Substitutions in a minibinder against a Streptococcus uberis metallo-endopeptidase

The target was an ImmA/IrrE family metallo-endopeptidase from Streptococcus uberis, or possibly one domain of it. Its site combined an exposed strand edge, a patch of aromatic side chains and a loop bearing several charges.

Target sequence: MTAEELCESHGIPIYYFEGNDIDKEGIYNPYYNAIAINSNLDGIKKKKVIYHEFGHKDHTINFYNIHREKAEAQANRKMIRCLLEEYLPQLEDISEFNYIQFMEFAELTTNAEEAIILEELRKLVGN

Starting minibinder, 87 residues: SRFHIRIFLQPGQNPLPAALVVAGLVLQQAADDRGVPGSEELSRFQDEVNDEMEEMLAGIDPDTADATELLARLADHIERRVEEFAQ

Modelled complex:
Amino acid sequence: MTAEELCESHGIPIYYFEGNDIDKEGIYNPYYNAIAINSNLDGIKKKKVIYHEFGHKDHTINFYNIHREKAEAQANRKMIRCLLEEYLPQLEDISEFNYIQFMEFAELTTNAEEAIILEELRKLVGN
Amino acid sequence: SRFHIRIFLQPGQNPLPAALVVAGLVLQQAADDRGVPGSEELSRFQDEVNDEMEEMLAGIDPDTADATELLARLADHIERRVEEFAQ
Repeated sequence: MTAEELCESHGIPIYYFEGNDIDKEGIYNPYYNAIAINSNLDGIKKKKVIYHEFGHKDHTINFYNIHREKAEAQANRKMIRCLLEEYLPQLEDISEFNYIQFMEFAELTTNAEEAIILEELRKLVGN
Repeated sequence: SRFHIRIFLQPGQNPLPAALVVAGLVLQQAADDRGVPGSEELSRFQDEVNDEMEEMLAGIDPDTADATELLARLADHIERRVEEFAQ
């Protein structure tokens, strides 16, 4: 299932745009329950941004304004979980999972991201 | 305009929601550049731009409207208003 298909299955349309001097990669708009994505993104970068914005779907405007840092961390965790859910079925055996290879695939680099990967992996496998 | 904004529609999408969501993103970018994210000025400006775009489409017959042309007009409006906000 593509990131676009995931959003569509939840009733969240994606609108693509482009523009000069626009560094923002995407946004989730809770008023319209919709996502905008910068069309200069491709491959894994585009997928990560879509999953991140999808992670905001359960954030109210008030929660985001008061707890922005926490909301961003929750969206990043959701993005990592969505990437794991896509990555794991491609393995012949889940014991083949290598978090270093996953981090290279997902272009993740920090110790905090590594910790999130292991936490979310345990949740997925423990079921 | 420094932004040269274009908005793309997939089949079945409506131009107004696309423009409203993109305007929010572009204004947020401009607010970040000015160092005023989440300000009352930004919020008021977003509401104004949204109302203006809704009025631009008021009375337009969806059966006869060219969605690509409408989007271009909305994108041009966003550019003008964002430039005003960005100073």

In the starting model, the binder's first strand paired with the backbone of target Tyr16 and Glu18, while its first helix lay across target Tyr15, Phe17, Tyr32 and the Ile22 to Lys24 loop. All structures and binding effects came from computation, not from experiment. Each variant was built on and compared with the baseline, the best design at that point.

R2Q+H4N altered the binder's N-terminal loop, where Arg2 grazed target Asn20 and Asp21 and His4 hydrogen-bonded to Asn20. The predicted effect was neutral. Binder Asn4 lost that bond, but the backbone of Gln2 formed one to the same residue, so the changes may have offset each other.

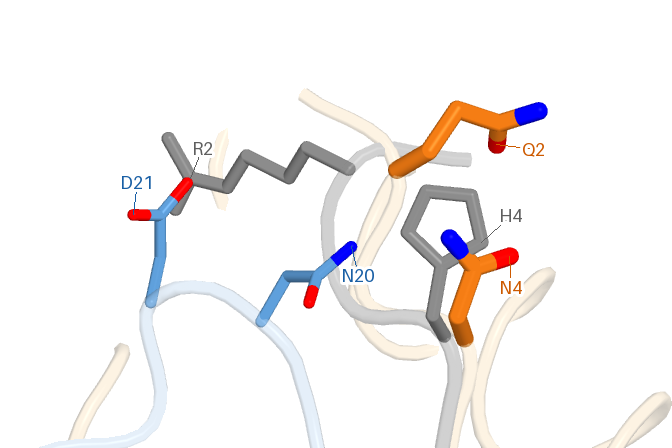
R2Q+H4N is shown near target Asn20 and Asp21, with old side chains gray, new ones orange and target residues blue. In every panel, a dashed line is a polar contact in that particular model; some don't hold up in repeat predictions, and the text doesn't count them.

In the binder's first helix, L20K+Q29E replaced a leucine resting on target Tyr32 and a glutamine bonded to the backbone of target Asp23 and Lys24. The variant came out level in the prediction. Binder Lys20 added a hydrogen bond to Tyr32, and Glu29 kept the backbone bonds. Repulsion between Glu29 and target Asp23 may have cancelled any gain.

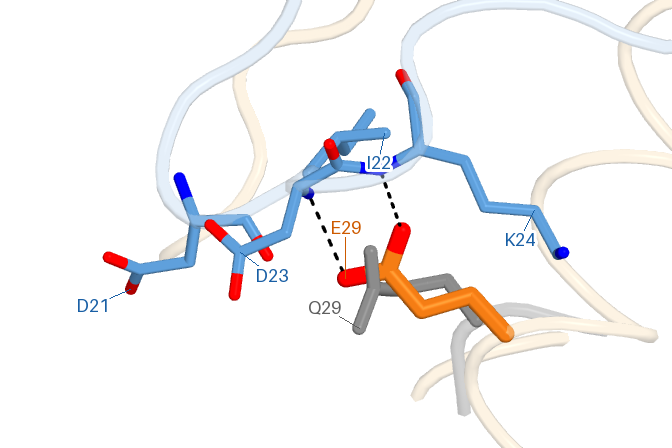
Q29E is shown with target Asp21, Ile22, Asp23 and Lys24.

P17R+D76R replaced a first-helix proline lying against target Tyr15 and a third-helix aspartate with no lasting target contact. The pair was predicted to stabilize the complex and became the baseline. Binder Arg17 stayed on Tyr15 and hydrogen-bonded to the backbone of target Tyr32, while Arg76 remained outside the interface. Binder Phe3 and Ile5 gained packing on the target loop. The new bond or the more positive charge might have helped, but neither substitution was tested alone.

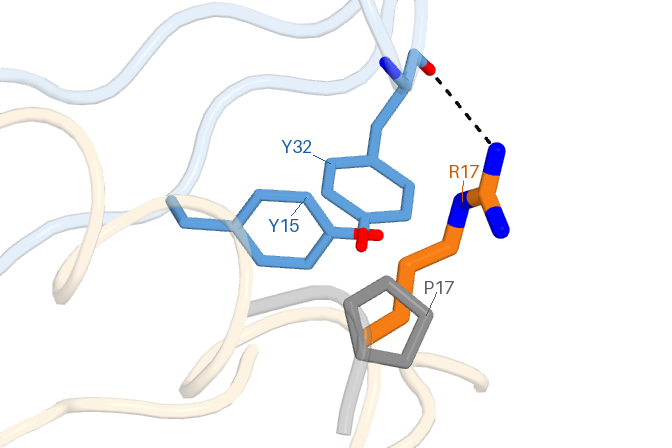
P17R is shown with target Tyr15 and Tyr32.

R17I+L20K exchanged that arginine, with its contacts to target Tyr15 and Tyr32, and the leucine on Tyr32. Predicted binding was essentially unchanged. Binder Ile17 lay against both rings and Lys20 hydrogen-bonded to Tyr32, which possibly made up for the arginine's lost bond.

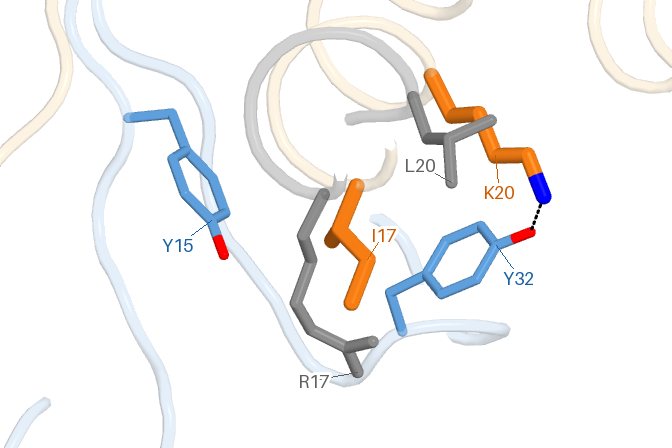
R17I+L20K is shown beside target Tyr15 and Tyr32.

I5L+V21I changed a strand residue touching target Ile22 and a helix residue seated among target Tyr15, Tyr32, Ala34 and Ala36. The variant was equivalent to the baseline by the score. Binder Leu5 shifted to target Phe17 and Ile21 kept the valine's partners, suggesting that this nonpolar surface accepted small changes of shape.

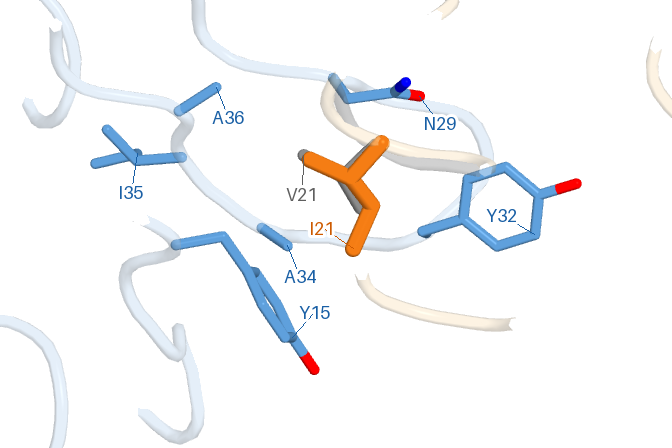
V21I is shown among target Tyr15, Asn29, Tyr32, Ala34 and Ala36.

R17E reversed the charge of the binder residue that spanned target Tyr15 and the Tyr32 backbone. It was predicted neither to stabilize nor to destabilize the complex. The glutamate touched both tyrosines and hydrogen-bonded to Tyr15, so a positive charge at this position appeared unnecessary.

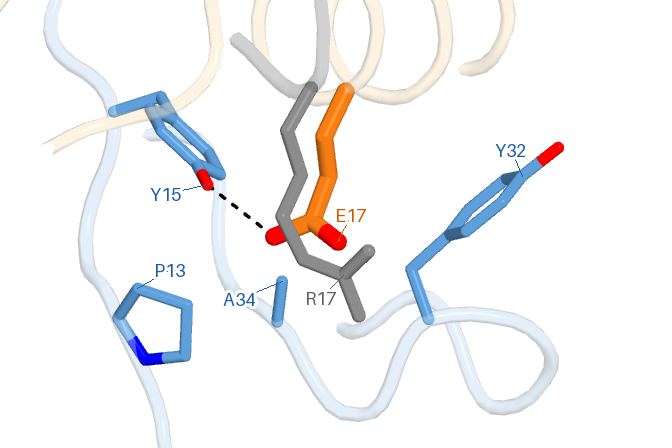
R17E is shown with target Pro13, Tyr15, Tyr32 and Ala34.

H4N was then made alone, on a baseline whose histidine only brushed target Glu18, Gly19 and Asn20. The predicted effect was negligible. The asparagine was just as loosely engaged, consistent with a side chain that contributed little.

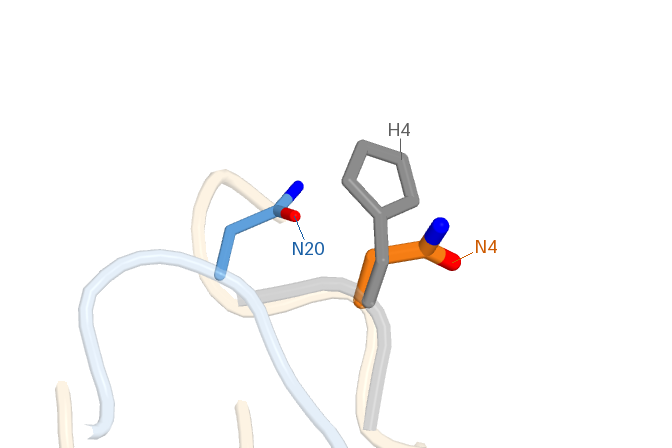
H4N is shown next to target Asn20.

L20I placed a beta-branched isomer where the binder's leucine met target Tyr32. The variant was expected to bind about as well as the baseline. Isoleucine still covered the ring, which probably sufficed, although neighboring binder Val21 traded target Tyr32 and Ala34 for Asn29.

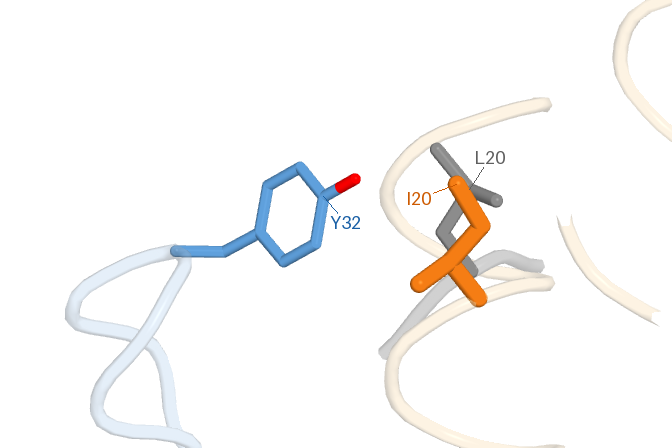
L20I is shown next to target Tyr32.

V22I enlarged a first-helix side chain that rested on target Phe17. It came out even in the prediction. The isoleucine reached target Tyr15 as well, but a salt bridge between binder Arg2 and target Asp21 disappeared, and the added packing apparently brought no net benefit.

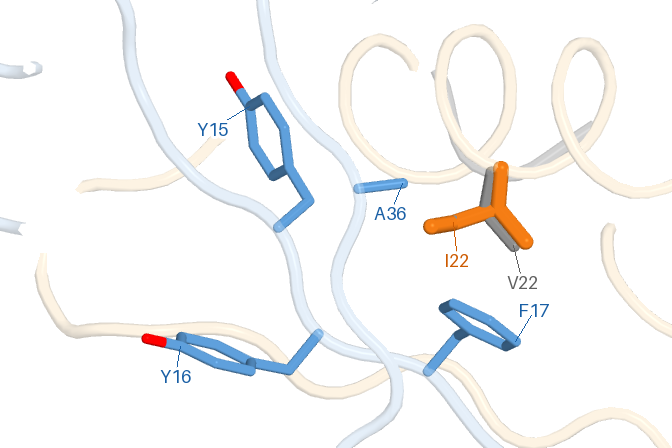
V22I is shown with target Tyr15, Tyr16, Phe17 and Ala36.

A31M lengthened a first-helix residue that had no persistent contact with the target. This variant came out ahead in the prediction and was carried forward as the baseline. The methionine made no such contact either. Elsewhere, binder Ile5 gained packing on target Phe17, Gln10 met target Tyr16 and Val21 formed a backbone hydrogen bond to target Asn29, while Phe3 lost its bond to target Asn20. Direct contacts did not explain the gain; methionine may have altered the packing of the binder's own helices. In this model the binder's second helix also lay against target Tyr31, Tyr32, Asn62 and Asn65.

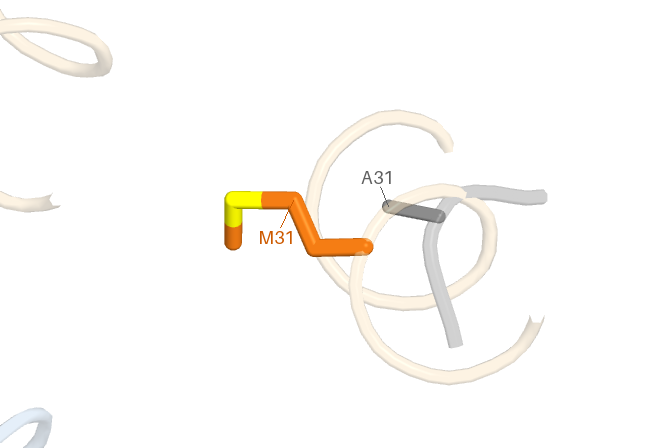
A31M is shown with no target residue near enough to be drawn.

F8L removed a ring on the binder's strand that contacted target Tyr16, Phe17, Glu18 and Ser39. Predicted stability stayed about the same. Leucine touched only Tyr16 but preserved the backbone hydrogen bond to it, and binder Arg6 gained a salt bridge to target Glu18. Strand pairing may have mattered more than the ring.

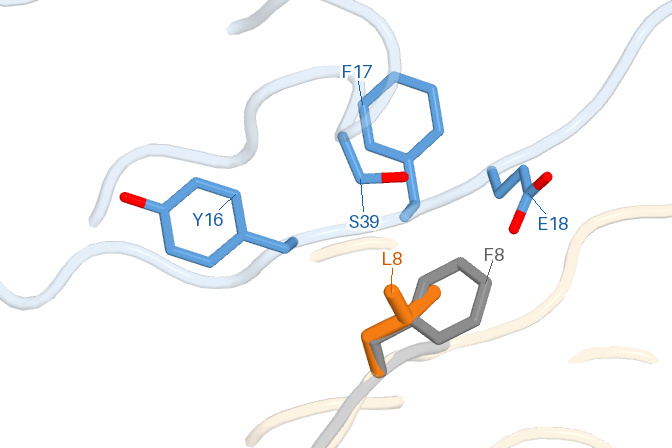
F8L is shown with target Tyr16, Phe17, Glu18 and Ser39.

I7V shortened the adjacent strand residue, which lightly touched target Tyr16 and Phe17. The variant was neither superior nor inferior by the score. Valine still skimmed Tyr16, and the deleted methyl group had probably done little at the interface.

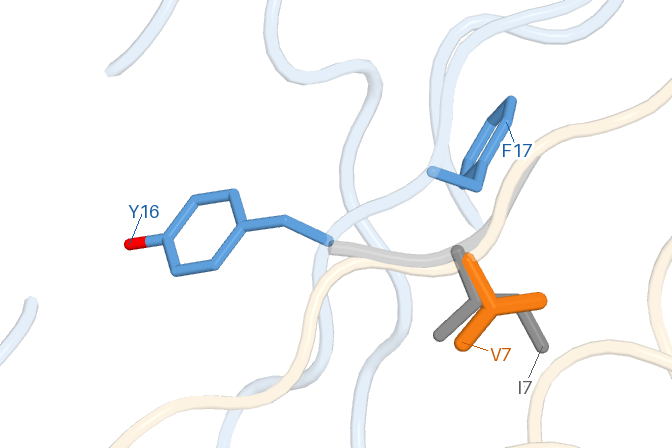
I7V is shown beside target Tyr16 and Phe17.

In the binder's second helix, S43H replaced a serine hydrogen-bonded to target Asn62 and Asn65. The prediction showed no clear difference. Histidine gave up both bonds and leaned on target Ile61 instead, perhaps an even trade, since surface hydrogen bonds compete with water.

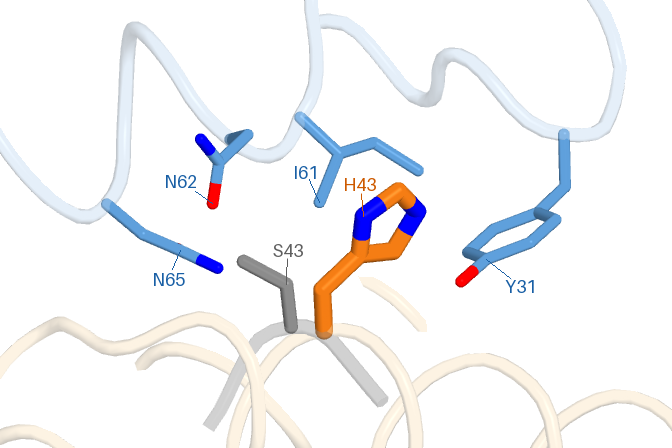
S43H is shown with target Tyr31, Ile61, Asn62 and Asn65.

Q28M+D47V made two polar binder positions nonpolar: Gln28 lay against target Lys24 and Ile27, and Asp47 hydrogen-bonded to target Tyr31. The combined predicted effect was neutral. Met28 additionally reached target Tyr64, whereas Val47 lost the bonds to Tyr31 and binder Asp51 formed one instead. New packing may have balanced the polar losses.

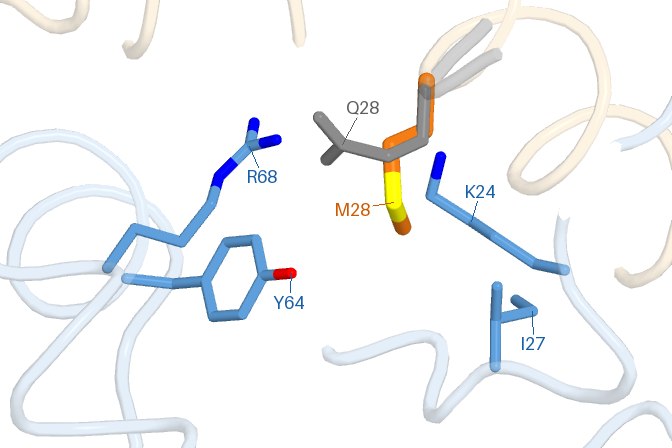
Q28M is shown with target Lys24, Ile27, Tyr64 and Arg68.

D32K reversed a first-helix charge that formed salt bridges with target Lys24 and Arg68. The variant was expected to be neither a stronger nor a weaker binder. The new lysine paired with target Asp23, so the mixed charges of this loop seemed to offer a partner for either sign.

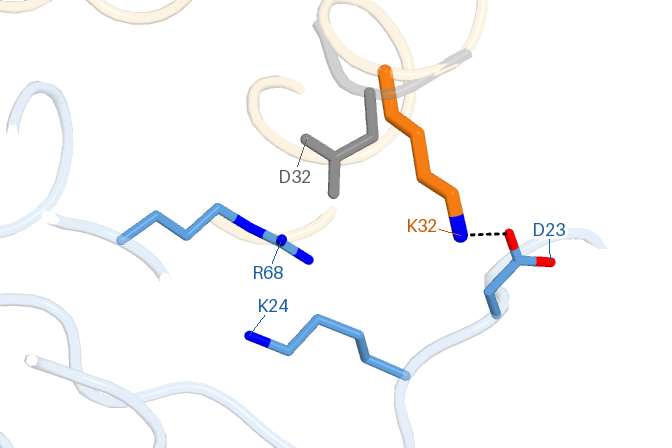
D32K is shown with target Asp23, Lys24 and Arg68.

H4Q+E40D changed binder His4, now paired through its backbone with target Asn20, and second-helix Glu40, on the fringe of target Asn62 and Ile66. The variant matched the baseline in the prediction. Gln4 kept the backbone bond, which needs no particular side chain, and Asp40 gained a hydrogen bond to Asn62 that was perhaps too exposed to matter.

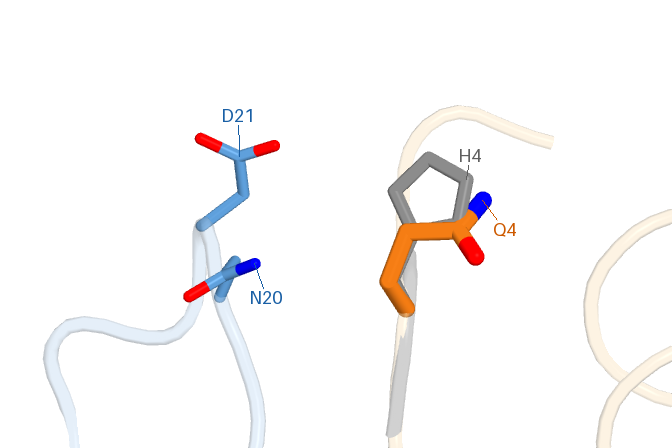
H4Q is shown near target Asn20 and Asp21.

L25N introduced a polar side chain where the binder's leucine nestled among target Phe17, Ile22, Lys24 and Ile27. Expected binding was little changed. Of that packing, asparagine retained only Ile27, but it hydrogen-bonded to the backbone of target Ala36, which may have compensated for the lost nonpolar contact.

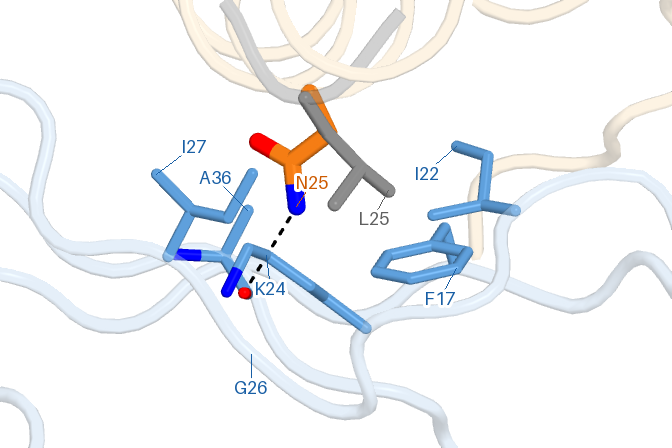
L25N is shown among target Phe17, Ile22, Lys24, Ile27 and Ala36.

F8D+R17P replaced the binder ring lying over target Tyr16 to Glu18 and Ser39, and restored proline where arginine now rested on target Tyr32. The variant was on a par with the baseline by the score. Asp8 kept the backbone bond to Tyr16 and hydrogen-bonded to Ser39, though close to the like charge of Glu18, while Pro17 only grazed target Tyr15. Strand pairing again seemed sufficient, and the result cast doubt on Arg17 as the sole source of the earlier gain.

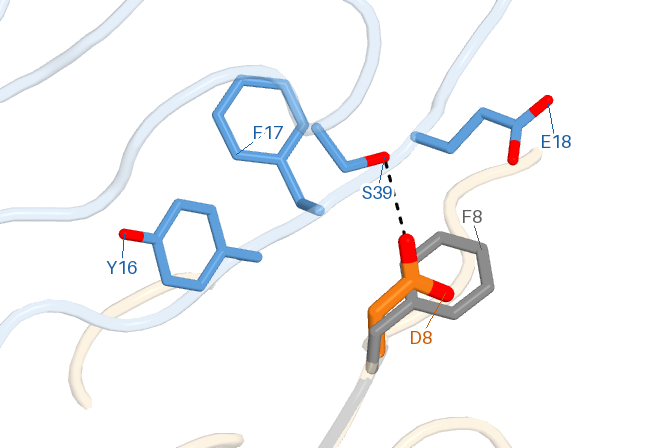
F8D is shown with target Tyr16, Phe17, Glu18 and Ser39.

R17A+Q29S truncated the arginine on target Tyr32 and the glutamine that lay along target Ile22 to Lys24 and bonded to Asp23. No appreciable effect was predicted. Both small side chains made only glancing contact and nothing replaced the lost interactions, so the contacts left this tolerance unexplained.

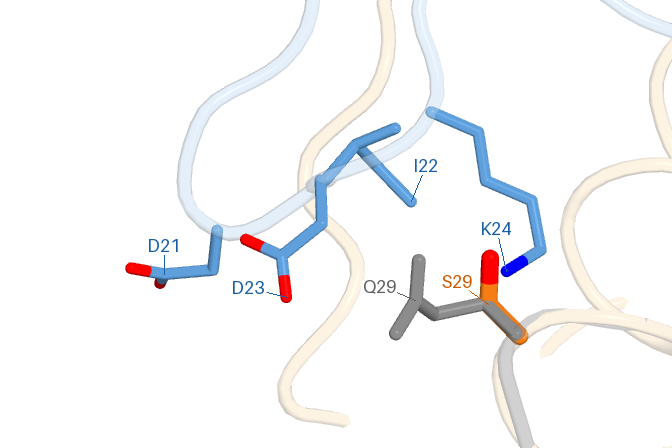
Q29S is shown with target Asp21, Ile22, Asp23 and Lys24.

The best design overall carried P17R+A31M+D76R. It came out far ahead of the starting design in the prediction, and its interface was modelled with confidence.

Final sequence: SRFHIRIFLQPGQNPLRAALVVAGLVLQQAMDDRGVPGSEELSRFQDEVNDEMEEMLAGIDPDTADATELLARLARHIERRVEEFAQ

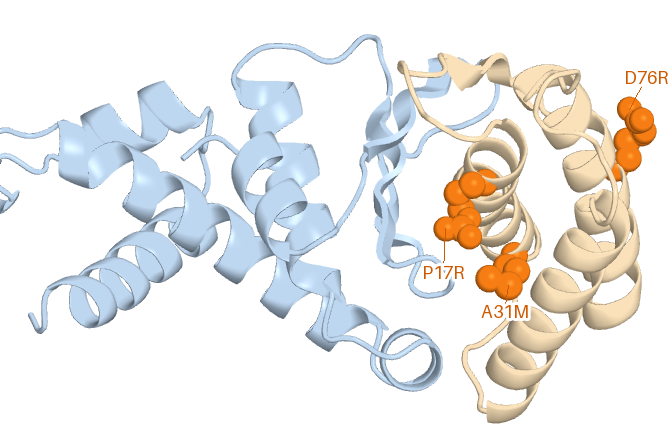
The final complex is shown with the target pale blue, the binder pale orange and the side chains that differ from the start as orange spheres.

The predictions favored a binder that paired with the target's strand edge and covered the neighboring aromatic patch. Binder positions 4, 6 and 8 supplied backbone bonds to target Asn20, Glu18 and Tyr16, with latitude in the side chains at 4 and 8. Nonpolar residues at binder positions 5, 18, 20, 21, 22 and 25 covered target Tyr15, Phe17, Ile22, Ile27 and Tyr32. Similar aliphatic residues served equally well where tried, as did polar ones at 20 and 25 that found a hydrogen bond.

Around this core, the favored design used polar side chains: binder Gln28, Gln29 and Asp32 at the target's charged loop, and binder Ser43, Gln46, Asp47, Asn50 and Glu54 at target Tyr31, Tyr32, Asn62 and Asn65. Those that were substituted proved replaceable in the predictions, as did position 17. No variant was clearly predicted to destabilize the complex, so no residue type was ruled out, although acidic residues beside target Glu18 or Asp23 brought like charges together without a net gain. The predictions mainly argued against relying on conservative swaps or on one more surface contact. Both advances included a substitution outside the interface, which favored keeping Met31 and the Arg17 and Arg76 pair, and attending to the scaffold behind the contact surface.